Designing a minibinder against an actinomycete RidA family protein

How can a small protein hold on to a surface crowded with charged and polar groups? This site on a RidA family protein from Actinomycetes combines helices bearing small alanine side chains with loops rich in glutamate and aspartate. A binder has to cover the nonpolar patches while compensating the polar groups for any water it displaces.

Target sequence: MRRVIRVEQGPQYDDSYPLSQGIETENFVFANGMAFDNETRTRMAEAESIADETRIVLESLSAVLADAGCTIEDVVKTTVYLSEREYYDEMNSVYTQYWKPGEFPTRATVYVGIGSQCRVEIDAIAVKRGRS

Starting binder, 94 residues: MRIHYDRDNPNDPGHIIFVLVPAEPGDSIEAIVADVLREVGITDFDLEMLEPKSKRSADPRAKATDKGKGDRKVDVSVWRLSDGSLLVIVIAEQ

In silico complex, binder last:
């Protein structure tokens, strides 16, 4: 099974884009989060600070996961992309709120140019659980 | 409606609750947000629905003041899922 996930907030991917916001498989969910405004094709105005942007990114990921019946607790891996090294502490101050201590997924933090004037992007992989 | 995820840690005052709400296209988002706040125990509040900063934002955001807990600030966002239900995310300040 392979289902494309589309939620109404965040990037709106139609057939002209070679990417998906989320993919549900039988055992996994793959999700990407950006604070992207579909109308302006640039960073959402609500993403003023790095903290605001990170919150929106994590909310976007959470919506993709929820569409597949998963929570943030089902995430086993993230990759955090930052456009500048200076954003690390502010991003992290929000990121750490989403998991209990000792329950964080594996994570890589990568410093790289990000499209659409976004400064924070996060990939996530979740495992589908709760069937026992 | 049901609680989807509750990040409740007595040693970390960040209060983040995700609520799944069945909804129809004509339902009042403000009424739904108010009901969600009550469901998660925020029963005495002022609620302000925010206009999107972009012209075409599809989903509303809100701010609430929790009068029952020292006027702490509460951020609310609403995300529509593919089956038409809503994910309502409530983030309360310490």

At the start, binder strand residues F18, W79, L81, L87, I89 and I91 lie against the target helix spanning R55 to D67. Binder Y5, R7 and I16 meet the region around target Q97 and Y98, while binder residues 53 to 59 face the target's loops. Every structure and outcome in this ranked series of variants is computed rather than measured. Each design is compared with the current lead, initially the starting binder, and all mutations are in the binder.

1. Problem: Where does H4I land relative to the current lead? Solution: On par, by prediction. On the first strand, histidine touches target A66 and T71 and hydrogen-bonds to the C70 backbone. Isoleucine keeps only the T71 contact, so the others appear dispensable here. The lead is unchanged.

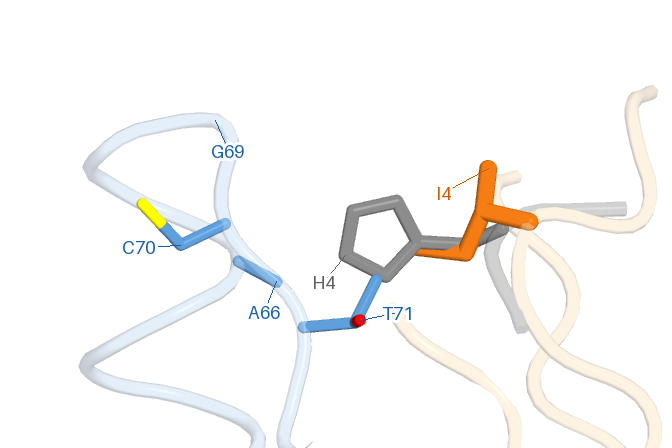
H4I near target A66, G69, C70 and T71, with the old side chain gray, the new one orange and target residues blue. Each close-up shows one of several predicted models, with close polar atoms joined by dashes; the text counts only contacts that most of the models share.

2. Problem: Does L81K help, hurt or make no difference? Solution: It hurts predicted binding and is dropped. This strand leucine rests on target A63 and A66, whereas the lysine variant cannot be placed reliably. A charged group is probably a poor partner for alanine methyl groups.

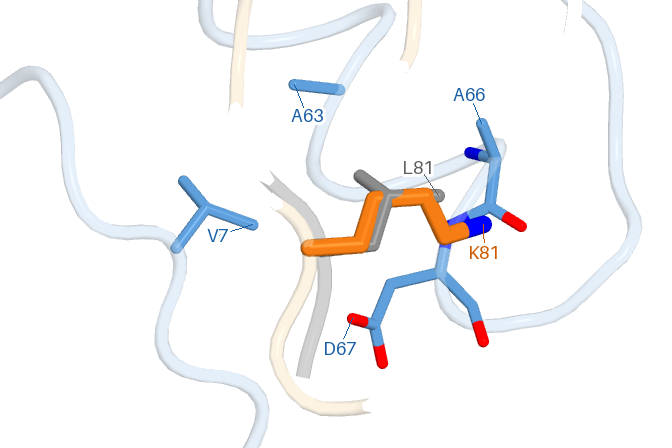
L81K laid onto the earlier design's pose, with target V7, A63, A66 and D67.

3. Problem: Would N9H make this a weaker binder? Solution: No, it is predicted to be equivalent, and N9 stays. The loop asparagine grazes target P101, and histidine merely brushes Q97, W99 and P101, as befits a peripheral position.

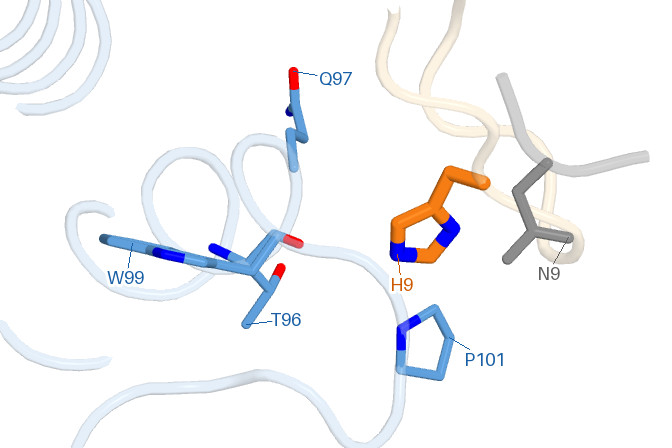
N9H with target T96, Q97, W99 and P101.

4. Problem: Could D59P cost the binder some grip? Solution: No, the predicted grip tightens greatly, and this becomes the current lead. Both loop residues lie against target Q9, but aspartate also puts negative charge beside target E8. Proline plausibly relieves that repulsion and stiffens the loop. Nearby, binder S57 gains contact with target D37 and a hydrogen bond to the N38 backbone, while binder R56 leaves target E39.

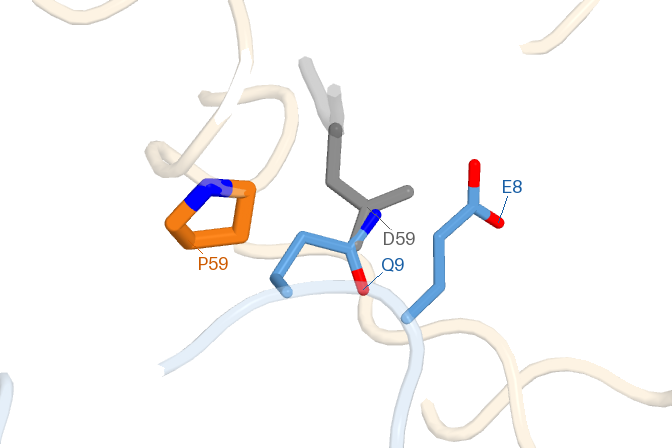
D59P with target E8 and Q9.

5. Problem: Where does W79Y rank against the current lead? Solution: Level with it in the prediction, so W79 stays. On this strand, tyrosine preserves contact with target Q9, E59 and A63, loses S60 and hydrogen-bonds to E59. Binder R61 loses its salt bridge to that glutamate as the binder's loop gains contacts, so the changes may cancel.

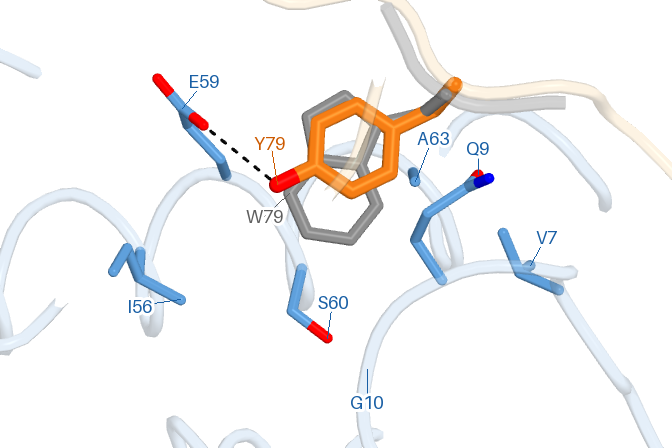
W79Y with target V7, Q9, G10, I56, E59, S60 and A63.

6. Problem: Is I16V helpful, harmful or neutral? Solution: Neutral as modelled, and not kept. The shorter strand residue still reaches target Q97 but no longer Y98, while binder A58 gains contact with target E46. A small trim seems tolerable.

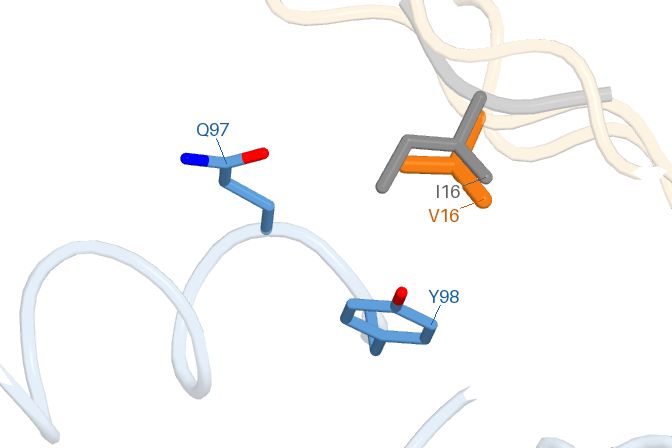
I16V with target Q97 and Y98.

7. Problem: Does S77V weaken binding? Solution: Predicted binding is equivalent, and S77 stays. This strand position trades a hydrogen bond to target E59 for packing against it. Elsewhere, binder S57 releases target D37 and N38, while binder K55 and W79 gain contacts, perhaps in compensation.

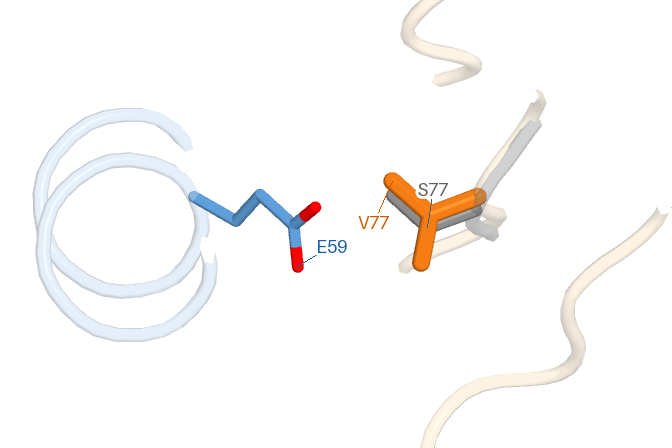
S77V with target E59.

8. Problem: Could R7N/A58G loosen the binder's hold? Solution: No, the computed hold stays as before, and the pair is set aside. In its loop, N7 keeps arginine's hydrogen bond to the target Q97 backbone but gives up packing against Q97, Y98 and W99. Binder loop position 58 only skims the target either way.

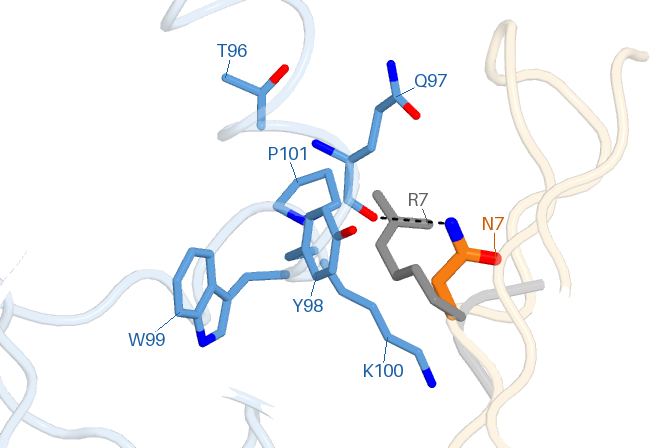
R7N with target T96, Q97, Y98, W99, K100 and P101.

9. Problem: Where does K53S/S57R land relative to the current lead? Solution: Below it, by prediction, so neither is kept. S53 hydrogen-bonds to target E46 but lacks lysine's salt bridge to E48 and its packing against A45 and E46. R57 forfeits serine's hydrogen bonds to target N38 and its contact with D37. Either loop mutation could be responsible.

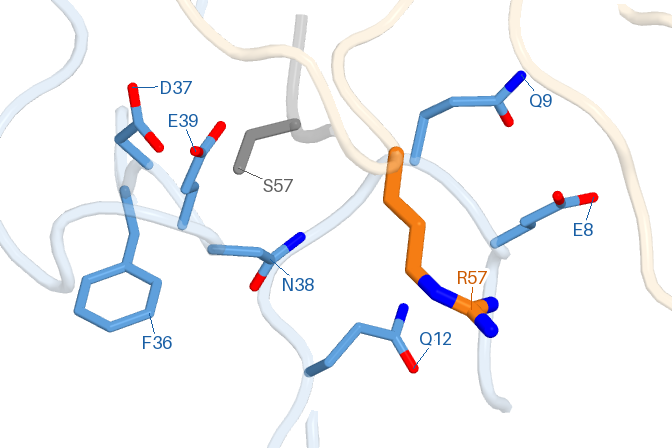
S57R with target E8, Q9, Q12, F36, D37, N38 and E39.

10. Problem: How does P59S rate: helpful, harmful or neutral? Solution: Harmful to predicted binding, so P59 stays. Serine still lies against target Q9, and that contact cannot explain the drop. Since serine is also uncharged, proline probably offers more than the removal of aspartate's charge, perhaps by restraining the backbone.

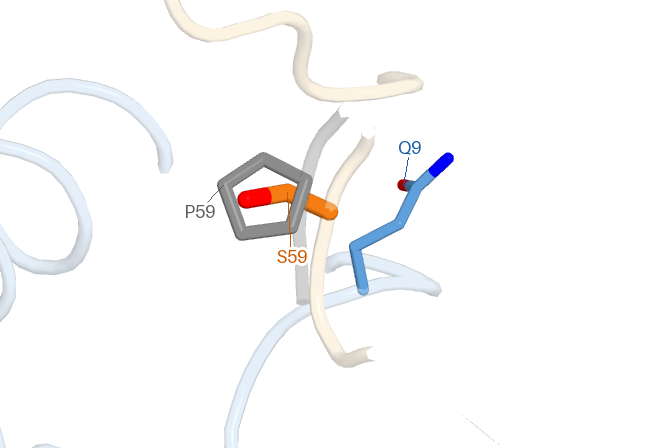
P59S with target Q9.

11. Problem: Might R7N/D12S make a weaker binder? Solution: A stronger one is predicted, in fact, and it becomes the current lead. N7 again keeps only the hydrogen bond to the target Q97 backbone. S12 removes a loop charge and just brushes Q97, while binder P13 now settles against that glutamine. Comparison with design 8 points toward D12S, but neither mutation is tested alone, so the credit belongs to the pair.

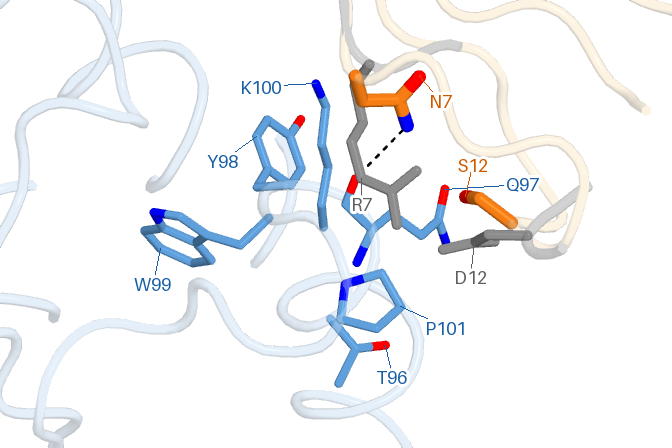
R7N/D12S with target T96, Q97, Y98, W99, K100 and P101.

12. Problem: Could Y5N/L87R cost some grip? Solution: Yes, the predicted grip loosens greatly, and the pair is dropped. Y5 covers target T71, I72 and E73 and hydrogen-bonds to the Y98 backbone, while L87 covers target S62, A63 and A66. The variant has no dependable modelled position. Removing the ring or bringing charge onto the alanines could each disrupt strand packing.

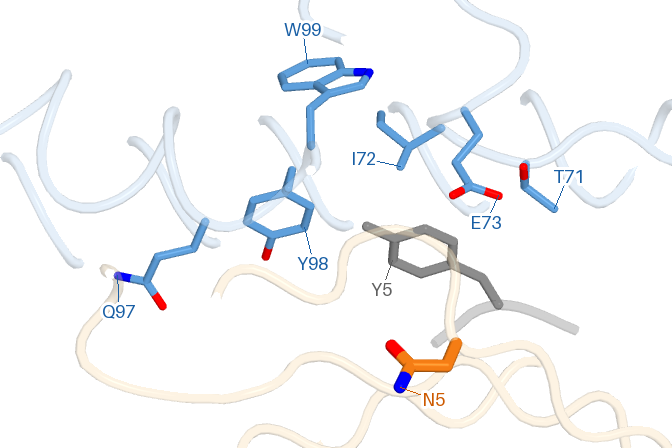
Y5N laid onto the earlier design's pose, with target T71, I72, E73, Q97, Y98 and W99.

13. Problem: Where does R56G stand against the current lead? Solution: Above it in the prediction, and it takes over. Arginine hardly reaches target E39. With glycine, the backbones of binder residues 55 and 56 hydrogen-bond to target D37, replacing the bond from binder S54, and binder K55 meets target T40. Glycine's conformational freedom may permit this rearrangement.

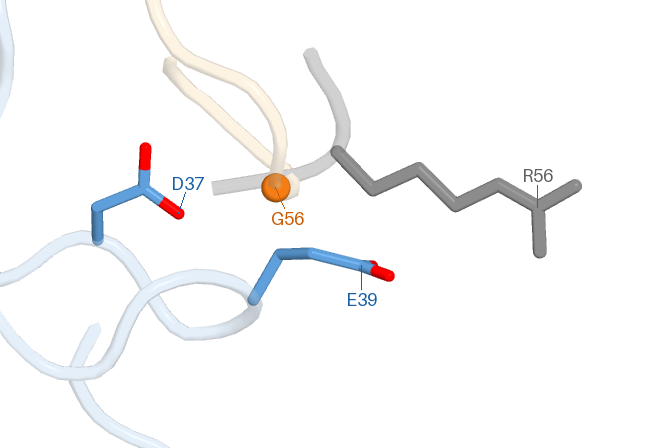
R56G with target D37 and E39.

14. Problem: Does D6W help, hurt or change nothing? Solution: It hurts modelled binding and is discarded. The strand aspartate grazes target K100, and tryptophan finds no lasting partner. Binder residues 55 and 56 lose their backbone bonds to target D37, which pairs with binder S54 again, so the effect may be indirect.

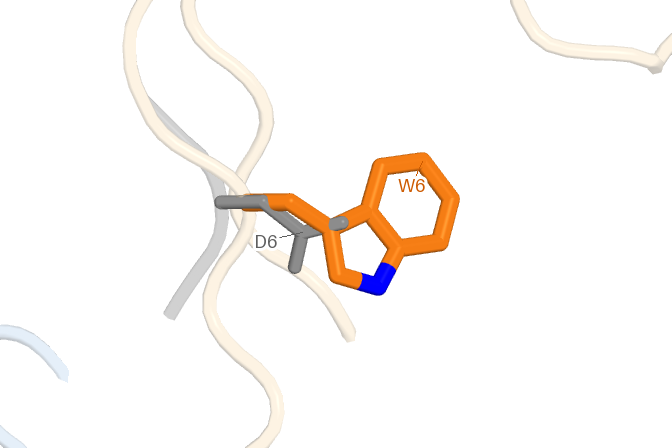
D6W, with no target residue near enough to be drawn.

15. Problem: Would H4I weaken the current lead? Solution: No, it is predicted to strengthen binding and is carried forward. Isoleucine keeps the contact with target T71 and loses the hydrogen bond to the C70 backbone, which leaves the gain unexplained. The same mutation is neutral in design 1, so its value appears to depend on the surrounding sequence.

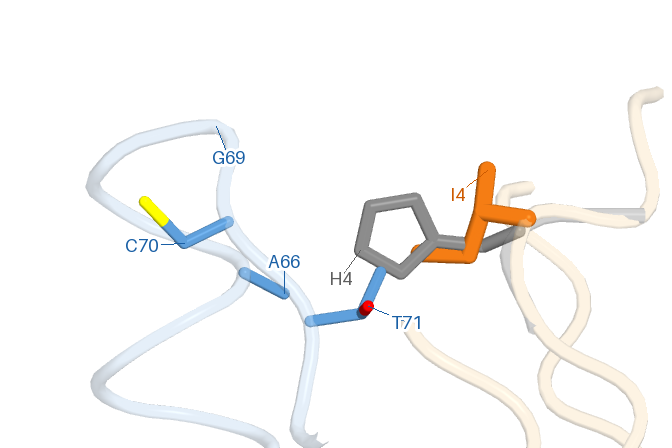
H4I with target A66, G69, C70 and T71.

16. Problem: Could I16F cost the binder some of its hold? Solution: Yes, the computed hold loosens, and I16 stays. Both residues touch target Q97 and Y98, so the contacts give no clear reason. With valine tolerated, this strand position may prefer a compact, beta-branched side chain to a bulky ring.

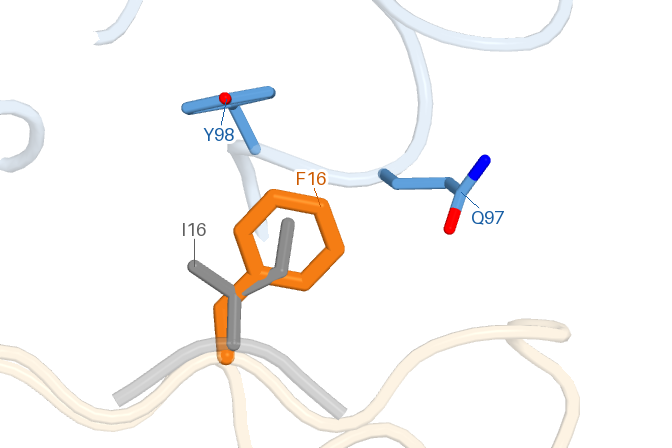
I16F with target Q97 and Y98.

17. Problem: Where does W79Y land when made on the current lead? Solution: On par again, by prediction, and it is not adopted. Tyrosine retains tryptophan's partners, adds target V7 and hydrogen-bonds to E59. Binder R61 loses its salt bridge to target E59, and binder R80 its packing against target E8. Either ring seems to serve.

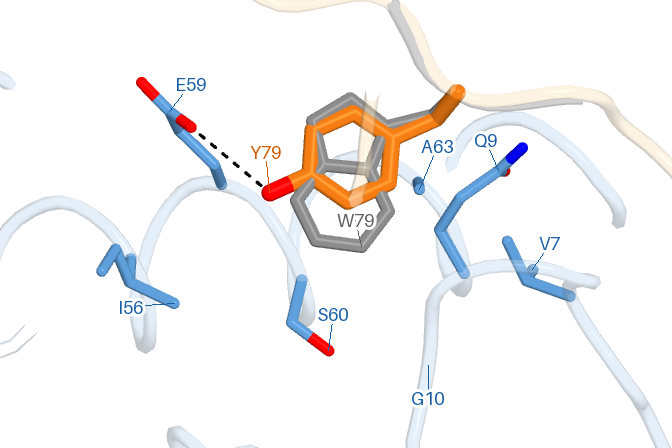
W79Y with target V7, Q9, G10, I56, E59, S60 and A63.

18. Problem: Is V78L a help, a hindrance or neutral? Solution: Neutral as computed, so V78 stays. Both residues only skim target Q9. Side chains alternate sides along a strand, so this one probably points away from the face that binder W79 presents.

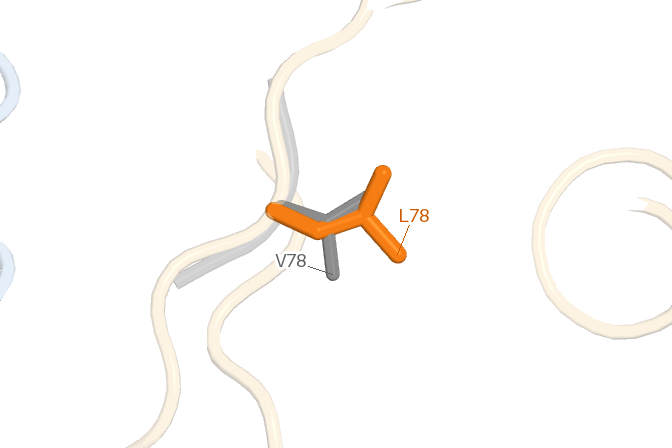
V78L, with no target residue near enough to be drawn.

19. Problem: Does K53R make the binder weaker? Solution: No, just equivalent in the prediction, and K53 stays. Arginine preserves the packing against target A45 and E46, the backbone hydrogen bond to E46 and the salt bridge to E48. Either long, positive side chain seems to suit this acidic loop.

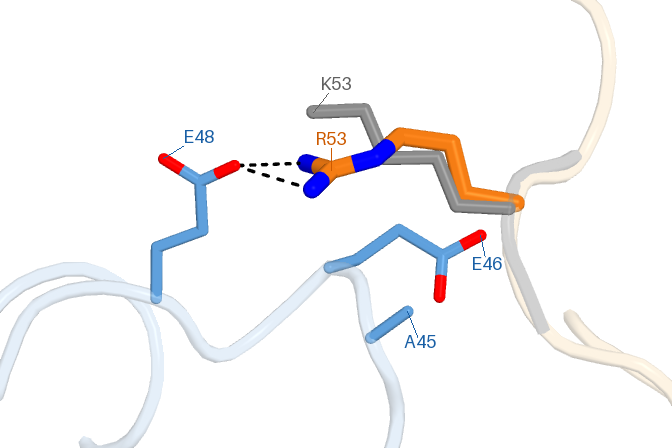
K53R with target A45, E46 and E48.

The best of the series is design 15, which carries H4I/R7N/D12S/R56G/D59P. It ranks far above the start, and its interface is predicted with confidence.

Final sequence: MRIIYDNDNPNSPGHIIFVLVPAEPGDSIEAIVADVLREVGITDFDLEMLEPKSKGSAPPRAKATDKGKGDRKVDVSVWRLSDGSLLVIVIAEQ

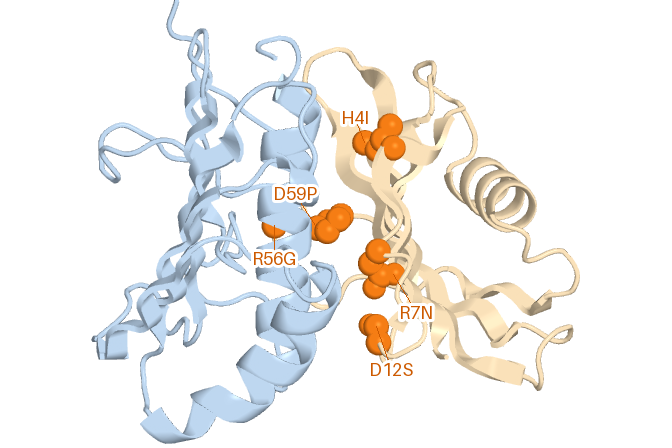
The final complex, with the target pale blue, the binder pale orange and side chains that differ from the start as orange spheres.

What does this target want from a binder? The predictions favor a largely nonpolar strand face against its helix: leucines at binder positions 81 and 87 over target A63 and A66, and tryptophan or tyrosine at 79. Binder F18, I89 and I91 extend that face, though they are never varied. Beside it, the favored binder has I4 and Y5 against target T71, isoleucine or valine at 16, and N7 together with S12 near target Q97.

Opposite the acidic target loops, the predictions favor lysine or arginine at binder position 53 to pair with target E48, glycine at 56 so that the backbone can reach target D37, and proline at 59 against target Q9. They disfavor aspartate or serine at binder position 59, lysine at 81, phenylalanine at 16 and tryptophan at 6, along with the pairs K53S/S57R and, most strongly, Y5N/L87R.